The target was a SpoIIAA-like protein from Pseudomonadota. Its binding site was a largely hydrophobic helical surface with charged edges and an adjoining loop. All structures and binding effects described here came from computation, and none was measured.

Target sequence: MPVHLEFFHPDRIVVGIGRGNVTLEECREFVAGLARAGALHYRKIIDVTSVVPAAVGPVNLIAIEQVLAEHAKERGLVRGPLAIVVERGRSENAVAFKAMAPADRPIEVFYTVREARDWLLRQPVTQPERKAPVAPPVTQ

Starting binder, a 116-residue nanobody: QLQLVESGGGLVQAGGSLRLSCTASGSVAGMGWFRQGPGKEREFVAYIRVSDGSTYYADSVKGRFTISRDNAKNTLYLQMNSLKSEDTAVYYCAAKPSPYSPYLVWGKGTRVTVSS

Predicted structure:
């Protein structure tokens, strides 16, 4: 399986490690695996340092984001913060994806899993259920 | 429903220039250009975030292409200079309807052919 998942349930963190040529169908199975594990709301580290560059283009990343958002919406869940780990000198696709992604959760780009984990541990633990109150707009 | 109307594609000699336009029918949080060459997958070209005007480019086009936006006309532009045969593609306008949208809305595309 080109995407390996490791779950850290006490911390509500999931680590996904991609290798080689990751297809859109394999990305759909990755999202389905998160749903089966009850981890759609987990804080996520996605390590793409070993994925061929063509598979981590912003088009593919946006397609995966849409599938994940659809699964979370169907279940009334929020999505946790996302840390993307990239090879040095190859951050442009992840940075472009960060700019295009929904603004409903923190997304950051790192060069090591350790940096990503440290950043995630400073984030709030994500509540699993989305509450959408009908309230007037509120500024911070 | 947000609609995108592209124009400006055509045939151009290598080393030449071309300007693409894309008009959006409603509010957008960001707009960009993507392209699909013959026998290739669709790839990112450039993106502009509306809130702060930040721009993002693929390495293959940096220094040659410039993305810009006319807010009053709700129109995105791509200025393409120093065109090469590898720039031959169908160019797609895309827009993020709101900051929270998990998807992009796509235009129908405009063809650019760069002849040597």
């Amino acid at each position: 399986m080109p995407v390996h998942l490791e779950f850290f349930h006490p911390d509500r963190i999931v680590v996904g490690i991609g290798r080689g040529n990751v297809t859109l169908e394999e990305c759909r199975e990755f999202v389905a695996g998160l749903a089966r594990a009850g981890a759609l709301h987990y804080r996520k580290i996605i390590d793409v340092t070993s994925v061929v560059p063509a598979a981590v283009g912003p088009v593919n990343l946006i397609a995966i984001e849409q599938v994940l958002a659809e699964h979370a919406k169907e279940r009334g869940l929020v999505r946790g913060p996302l840390a993307i780990v990239v090879e040095r000198g190859r951050s442009e696709n992840a940075v472009a994806f960060k700019a295009m992604a929904p603004a409903d959760r923190p997304i950051e780009v790192f060069y090591t899993v350790r940096e990503a984990r440290d950043w995630l541990l400073r984030q709030p633990v994500t509540q699993p259920e989305r509450k959408a109150p009908v309230a007037p707009p509120v500024t911070q | 429903q947000l609609q995108l109307v592209e124009s400006g594609g055509g045939l151009v000699q290598a080393g030449g220039s071309l300007r693409l336009s894309c008009t959006a029918s409603g509010s957008v949080a960001g707009m960009g250009w993507f392209r699909q060459g013959p026998g290739k997958e669709r790839e990112f070209v450039a993106y502009i975030r509306v809130s702060d005007g930040s721009t993002y480019y693929a390495d293959s086009v940096k220094g040659r292409f410039t993305i810009s936006r006319d807010n009053a006309k709700n129109t995105l532009y791509l200025q393409m200079n120093s065109l090469k045969s590898e720039d031959t593609a169908v160019y797609y306008c895309a827009a993020k309807p709101s900051p929270y949208s998990p998807y992009l809305v796509w235009g129908k595309g405009t063809r650019v052919t760069v002849s040597s």

Residues were numbered sequentially along each chain, without an antibody scheme. At the start, the binder's Phe34, Phe44 and Tyr47 gathered around target Met100, and its Lys62 formed a salt bridge with target Glu92. Binder residues 96 to 104, in the CDR3 loop, reached both the target's loop and a neighbouring helix.

Trial 1 combined p.Lys96Arg and p.Ser101Ala. The lysine had hydrogen-bonded to the backbone of target Met100 and Ala101, while the serine had only grazed target Pro102. The pair was expected to strengthen the complex and was carried forward. The arginine kept the bond to target Met100 and lay against target Ala101 and Pro102, and the new alanine stayed peripheral. Binder Tyr103 gained a hydrogen bond to target Glu70, although some packing was lost elsewhere. CDR3 may have settled more favourably, but neither swap could be credited alone.

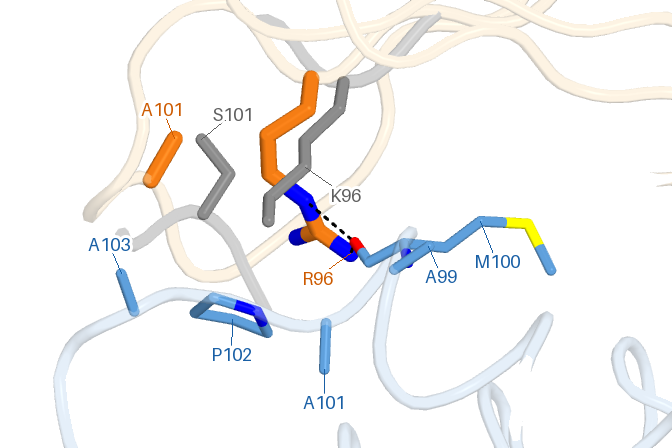
The swaps p.Lys96Arg and p.Ser101Ala beside target Ala99 to Ala103, with old side chains gray, new ones orange and target residues blue. In every panel, a dashed line is a polar contact in that particular model; a bond that most other predictions lack is treated as absent in the text.

Trial 2 made p.Arg96His, replacing the arginine bonded to the backbone of target Met100. The binder bearing it was predicted to fall far short of the best design so far. No reliable binding pose emerged. Histidine is shorter and mostly uncharged, so it may have been unable to engage that backbone.

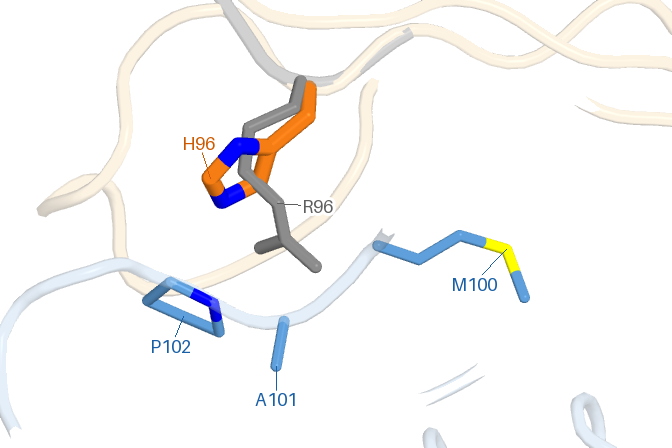
The swap p.Arg96His, laid onto the earlier pose, beside target Met100, Ala101 and Pro102.

Trial 3 paired p.Pro99Val with p.Ala101His. The proline had shared a backbone hydrogen bond with target Ala103, and the alanine had brushed target Pro102. Predicted affinity dropped sharply relative to the best design so far. Both contacts survived, leaving the drop unexplained, though losing proline's rigidity could have loosened CDR3.

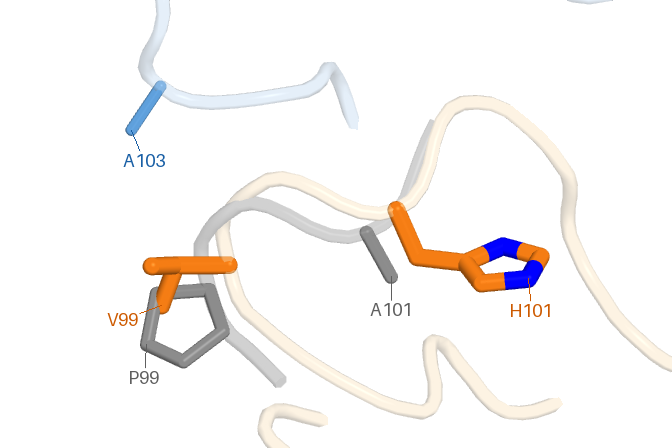
The swaps p.Pro99Val and p.Ala101His with target Ala103.

Trial 4 combined p.Tyr56Leu and p.Arg96Phe. The tyrosine had covered target Val95, Ala96 and Ala99, and the arginine had held the target's loop. In short, binding was likely far worse than in the best design so far. The variant could not be placed with confidence. Phenylalanine's side chain cannot donate a hydrogen bond and leucine offers less surface than tyrosine, so either swap could have been responsible.

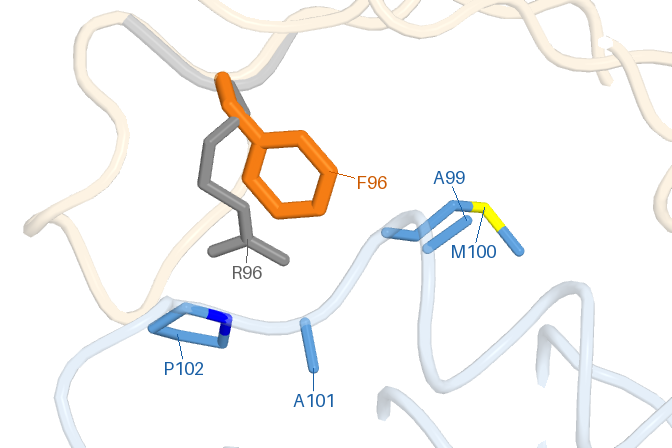
The swap p.Arg96Phe, laid onto the earlier pose, beside target Ala99 to Pro102.

Trial 5 introduced p.Arg49Lys and p.Leu104Met. The arginine had scarcely reached target Ala99, while the leucine had rested on target Ile62. In this variant, modelled binding was stronger than in the best design so far, and both swaps were kept. The lysine settled against target Ala99, whereas the methionine only skimmed target Ile62 and Gln66. Binder Phe34 regained target Met100, and binder Arg42 met target Val59. Closer framework packing may have explained the pair's gain.

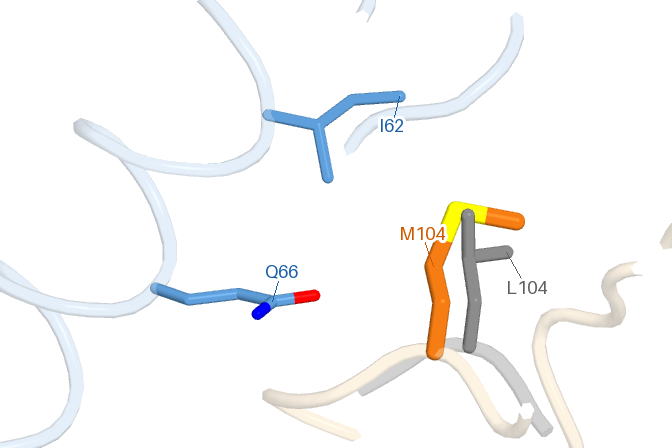
The swap p.Leu104Met with target Ile62 and Gln66.

Trial 6 made p.Tyr47Leu, where the ring had leaned on target Met100. With this swap, binding was likely to be far poorer than in the best design so far. The leucine touched target Ala96 and Met100, and binder Met104 also reached the latter. However, binder Phe34 and Phe44 lost target Met100, and binder Tyr56 lost target Ala96, suggesting that the ring had organised its aromatic neighbours.

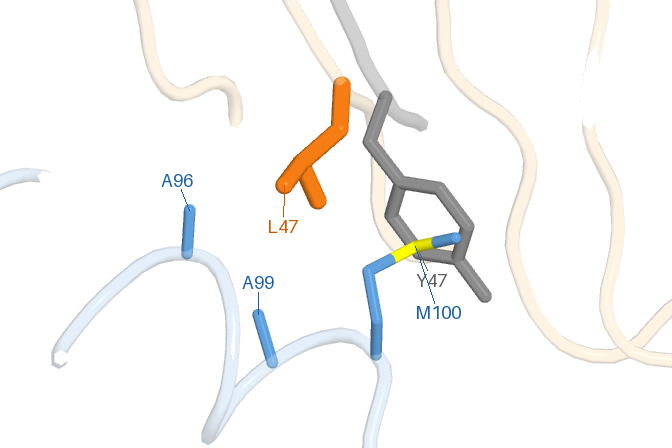
The swap p.Tyr47Leu with target Ala96, Ala99 and Met100.

Trial 7 paired p.Tyr103Glu with p.Met104Asn. The tyrosine had lain against target Glu70, and the methionine had lightly touched target Ile62 and Gln66. The pair was expected to weaken the complex greatly relative to the best design so far. No dependable pose was found. Plausible causes were repulsion from target Glu70 and a polar amide beside the hydrophobic target Ile62.

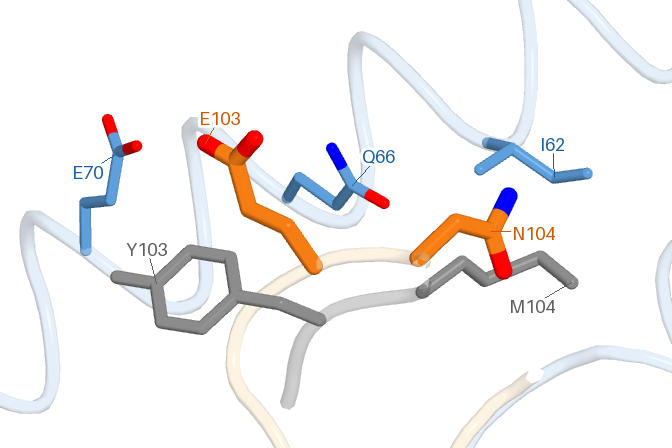
The swaps p.Tyr103Glu and p.Met104Asn, laid onto the earlier pose, with target Ile62, Gln66 and Glu70.

Trial 8 made p.Pro102Ile. The binder's proline had made only glancing contact with target Glu65, Gln66, Ala69 and Pro102. The binder bearing isoleucine was predicted to outperform the best design so far and took its place. The new side chain fitted against target Ala69 and Lys73. This nonpolar packing on the helix apparently outweighed the contacts lost between binder Phe34 and target Met100, and between binder Arg42 and target Val59.

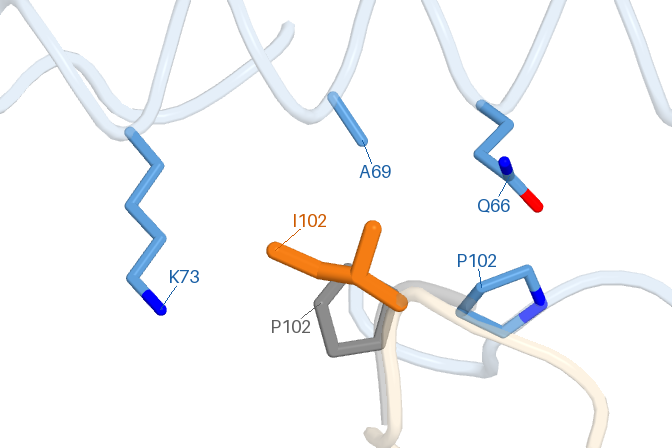
The swap p.Pro102Ile with target Gln66, Ala69, Lys73 and Pro102.

Trial 9 combined p.Pro97Glu and p.Tyr103Phe. The proline had made no lasting target contact, while the tyrosine had hydrogen-bonded to target Glu70. Computed affinity decreased relative to the best design so far. The phenylalanine touched target Gln66 and Glu70 without that bond, and the new glutamate found no steady partner. The missing hydroxyl was a likely cost, though the proline may also have shaped CDR3.

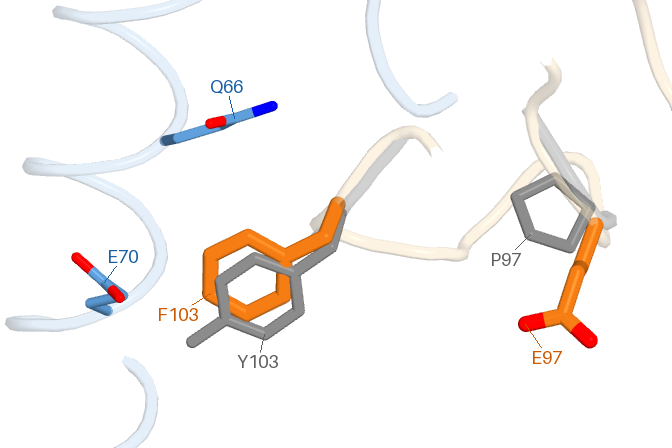
The swaps p.Pro97Glu and p.Tyr103Phe with target Gln66 and Glu70.

Trial 10 joined p.Ile102Lys to p.Tyr103Phe, replacing the isoleucine on target Ala69 and Lys73 and the tyrosine bonded to target Glu70. Put briefly, binding was likely worse than in the best design so far. The hydrogen bond vanished again. The lysine kept target Ala69 but lost target Lys73 and brought its positive charge near target Arg79. Either swap could have hurt.

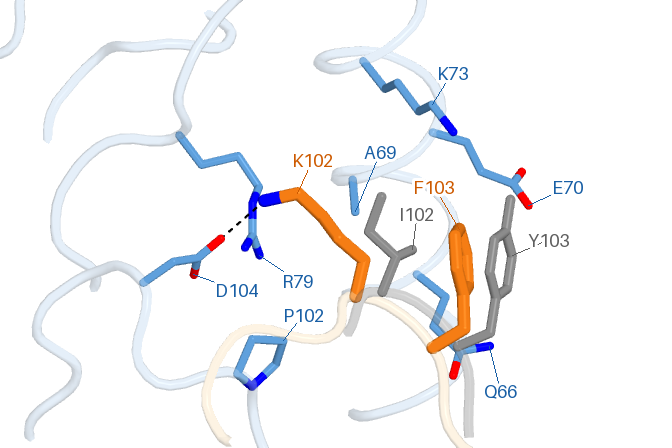
The swaps p.Ile102Lys and p.Tyr103Phe with target residues including Ala69, Glu70, Lys73 and Arg79.

Trial 11 introduced p.Tyr56Phe and p.Ala101Ile. The tyrosine had spanned target Val95, Ala96 and Ala99, and the alanine had grazed target Pro102. In this variant, the modelled association was weaker than in the best design so far. Both positions kept their contacts, but binder Ile102 lost target Lys73 and binder Tyr103 lost target Glu70. Added bulk at binder position 101 may have displaced these neighbours, although that swap was not tested alone.

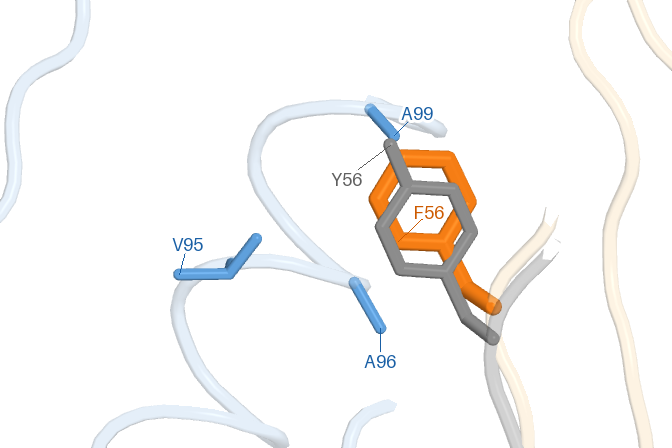
The swap p.Tyr56Phe with target Val95, Ala96 and Ala99.

Trial 12 made p.Tyr47Met, replacing the ring beside target Met100. With methionine there, binding was likely to be much poorer than in the best design so far. It reached target Ala99 and Met100, while binder Lys49 lost target Ala99. As with leucine, merely touching the target's methionine seemed no substitute for tyrosine's broad, rigid ring.

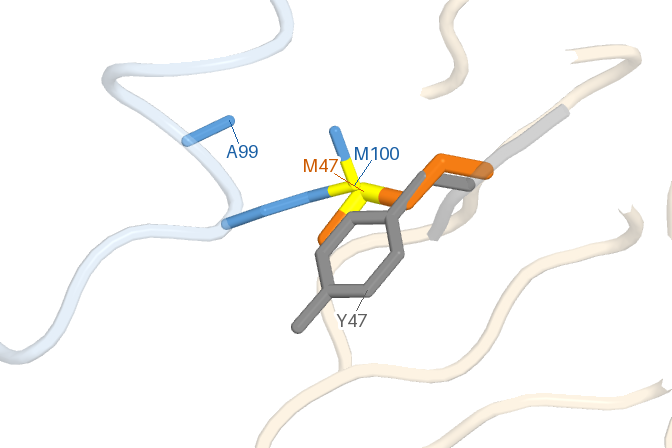
The swap p.Tyr47Met with target Ala99 and Met100.

Trial 13 paired p.Lys49Trp with p.Arg96Tyr. The lysine had rested on target Ala99, and the arginine had bonded to the backbone of target Met100 and touched target Pro102. The pair was expected to leave the complex far weaker than in the best design so far. The pose was uncertain, as with every ring tried at binder position 96. That pattern suggested a poor fit against the target's loop, though the bulky tryptophan may have contributed.

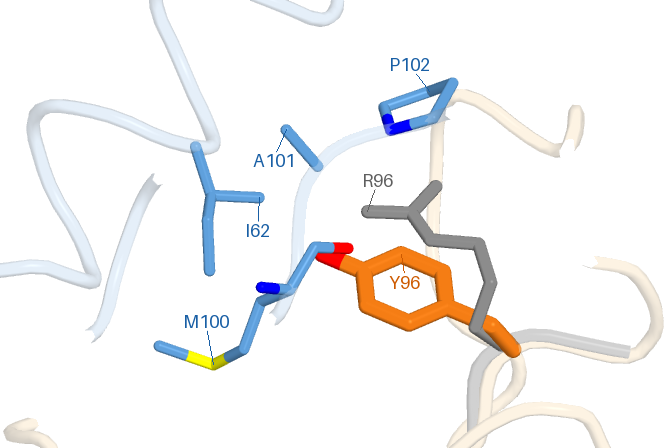
The swap p.Arg96Tyr, laid onto the earlier pose, with target Ile62 and Met100 to Pro102.

Trial 14 combined p.Lys49Met and p.Ile102Tyr. The lysine had contacted target Ala99, and the isoleucine target Ala69 and Lys73. The binder bearing both was predicted to underperform the best design so far by a wide margin. The methionine kept target Ala99, and the new tyrosine lay across target Gln66, Ala69 and Glu70. Packing around target Met100 increased, but binder Tyr103 lost its hold on target Glu70, perhaps crowded out by the adjacent ring.

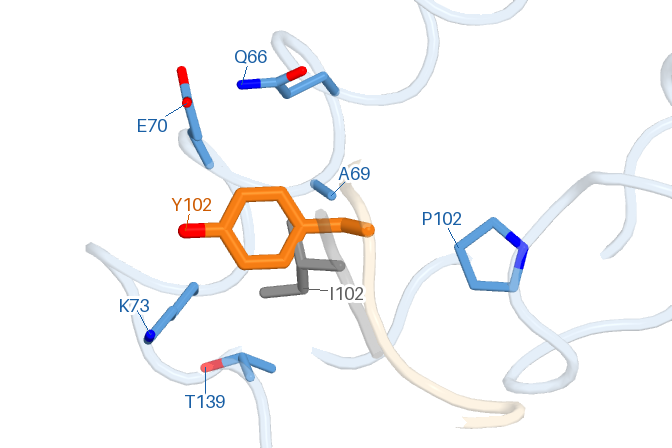
The swap p.Ile102Tyr with target residues including Gln66, Ala69, Glu70 and Lys73.

Trial 15 introduced p.Arg96Lys and p.Met104Phe. The arginine had engaged target Met100 and Pro102, and the methionine by then sat against target Ile62. Predicted affinity roughly matched that of the best design so far, which was retained. The lysine preserved the hydrogen bond to the target's backbone, and the phenylalanine touched target Ile62 and Met100. Binder Ile102 traded target Lys73 for Gln66, and binder Phe34 lost target Ile62, so gains and losses may have cancelled.

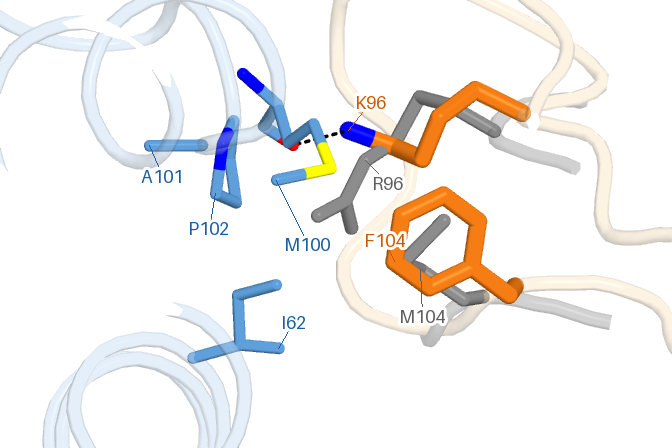
The swaps p.Arg96Lys and p.Met104Phe with target Ile62 and Met100 to Pro102.

Trial 16 made p.Arg96Lys alone, replacing the same arginine on target Met100 and Pro102. The short version was likely no real change in binding, and the best design so far stood. The lysine bonded to the backbone of target Met100 and Ala101, and binder Ile102 again exchanged target Lys73 for Gln66. Either long, positive side chain apparently served. This hinted that p.Ser101Ala had mattered in trial 1, although the surrounding design had since changed.

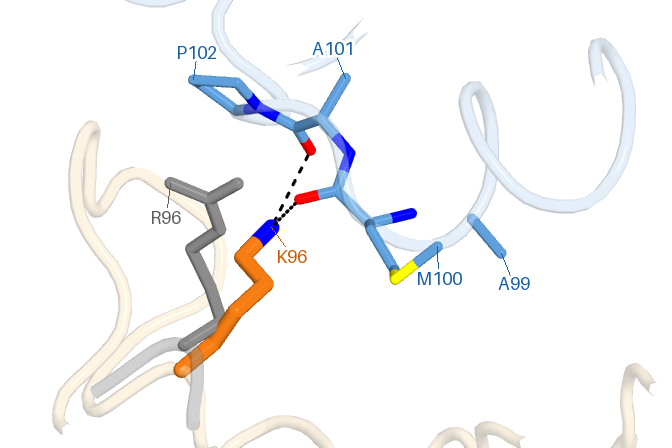
The swap p.Arg96Lys with target Ala99 to Pro102.

The overall best design came from trial 8 and carried p.Arg49Lys, p.Lys96Arg, p.Ser101Ala, p.Pro102Ile and p.Leu104Met. It was predicted to bind far better than the start, with a confidently modelled interface.

Final sequence: QLQLVESGGGLVQAGGSLRLSCTASGSVAGMGWFRQGPGKEREFVAYIKVSDGSTYYADSVKGRFTISRDNAKNTLYLQMNSLKSEDTAVYYCAARPSPYAIYMVWGKGTRVTVSS

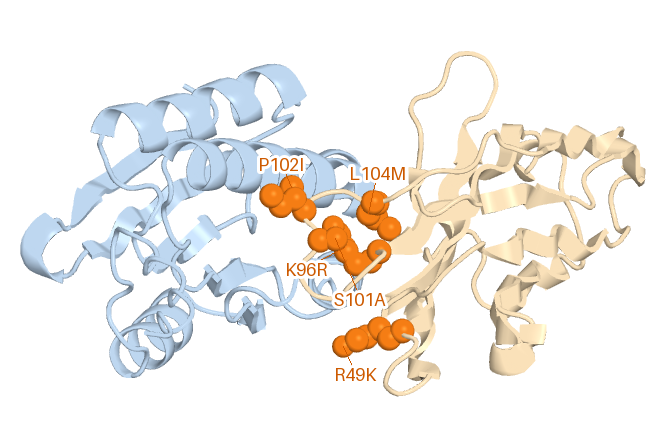
The final complex, with the target pale blue, the binder pale orange and side chains that differ from the start as orange spheres.

The predictions favoured an aromatic binder face on the target's hydrophobic helices: Phe34 on target Val59 and Ile62, Phe44 and Tyr47 around target Met100, and Tyr56 over target Val95, Ala96 and Ala99. Along the target's loop, they favoured arginine or lysine at binder position 96 to hydrogen-bond with the backbone. The best design also retained binder Pro99 against target Ala103 and the salt bridge from binder Lys62 to target Glu92. On the neighbouring helix, the preferred binder residues were Ile102 against target Ala69 and Lys73, and Tyr103 bonded to target Glu70. Binder position 104 accepted methionine or phenylalanine, while support for binder Lys49 and Ala101 came only from paired swaps.

The clearest things to avoid in the binder were leucine or methionine at 47 and histidine at 96. With less certainty, because the swaps came in pairs, the predictions also disfavoured other rings at 96, bulk at 101, lysine or tyrosine at 102, loss of the tyrosine at 103 and replacement of the prolines at 97 and 99.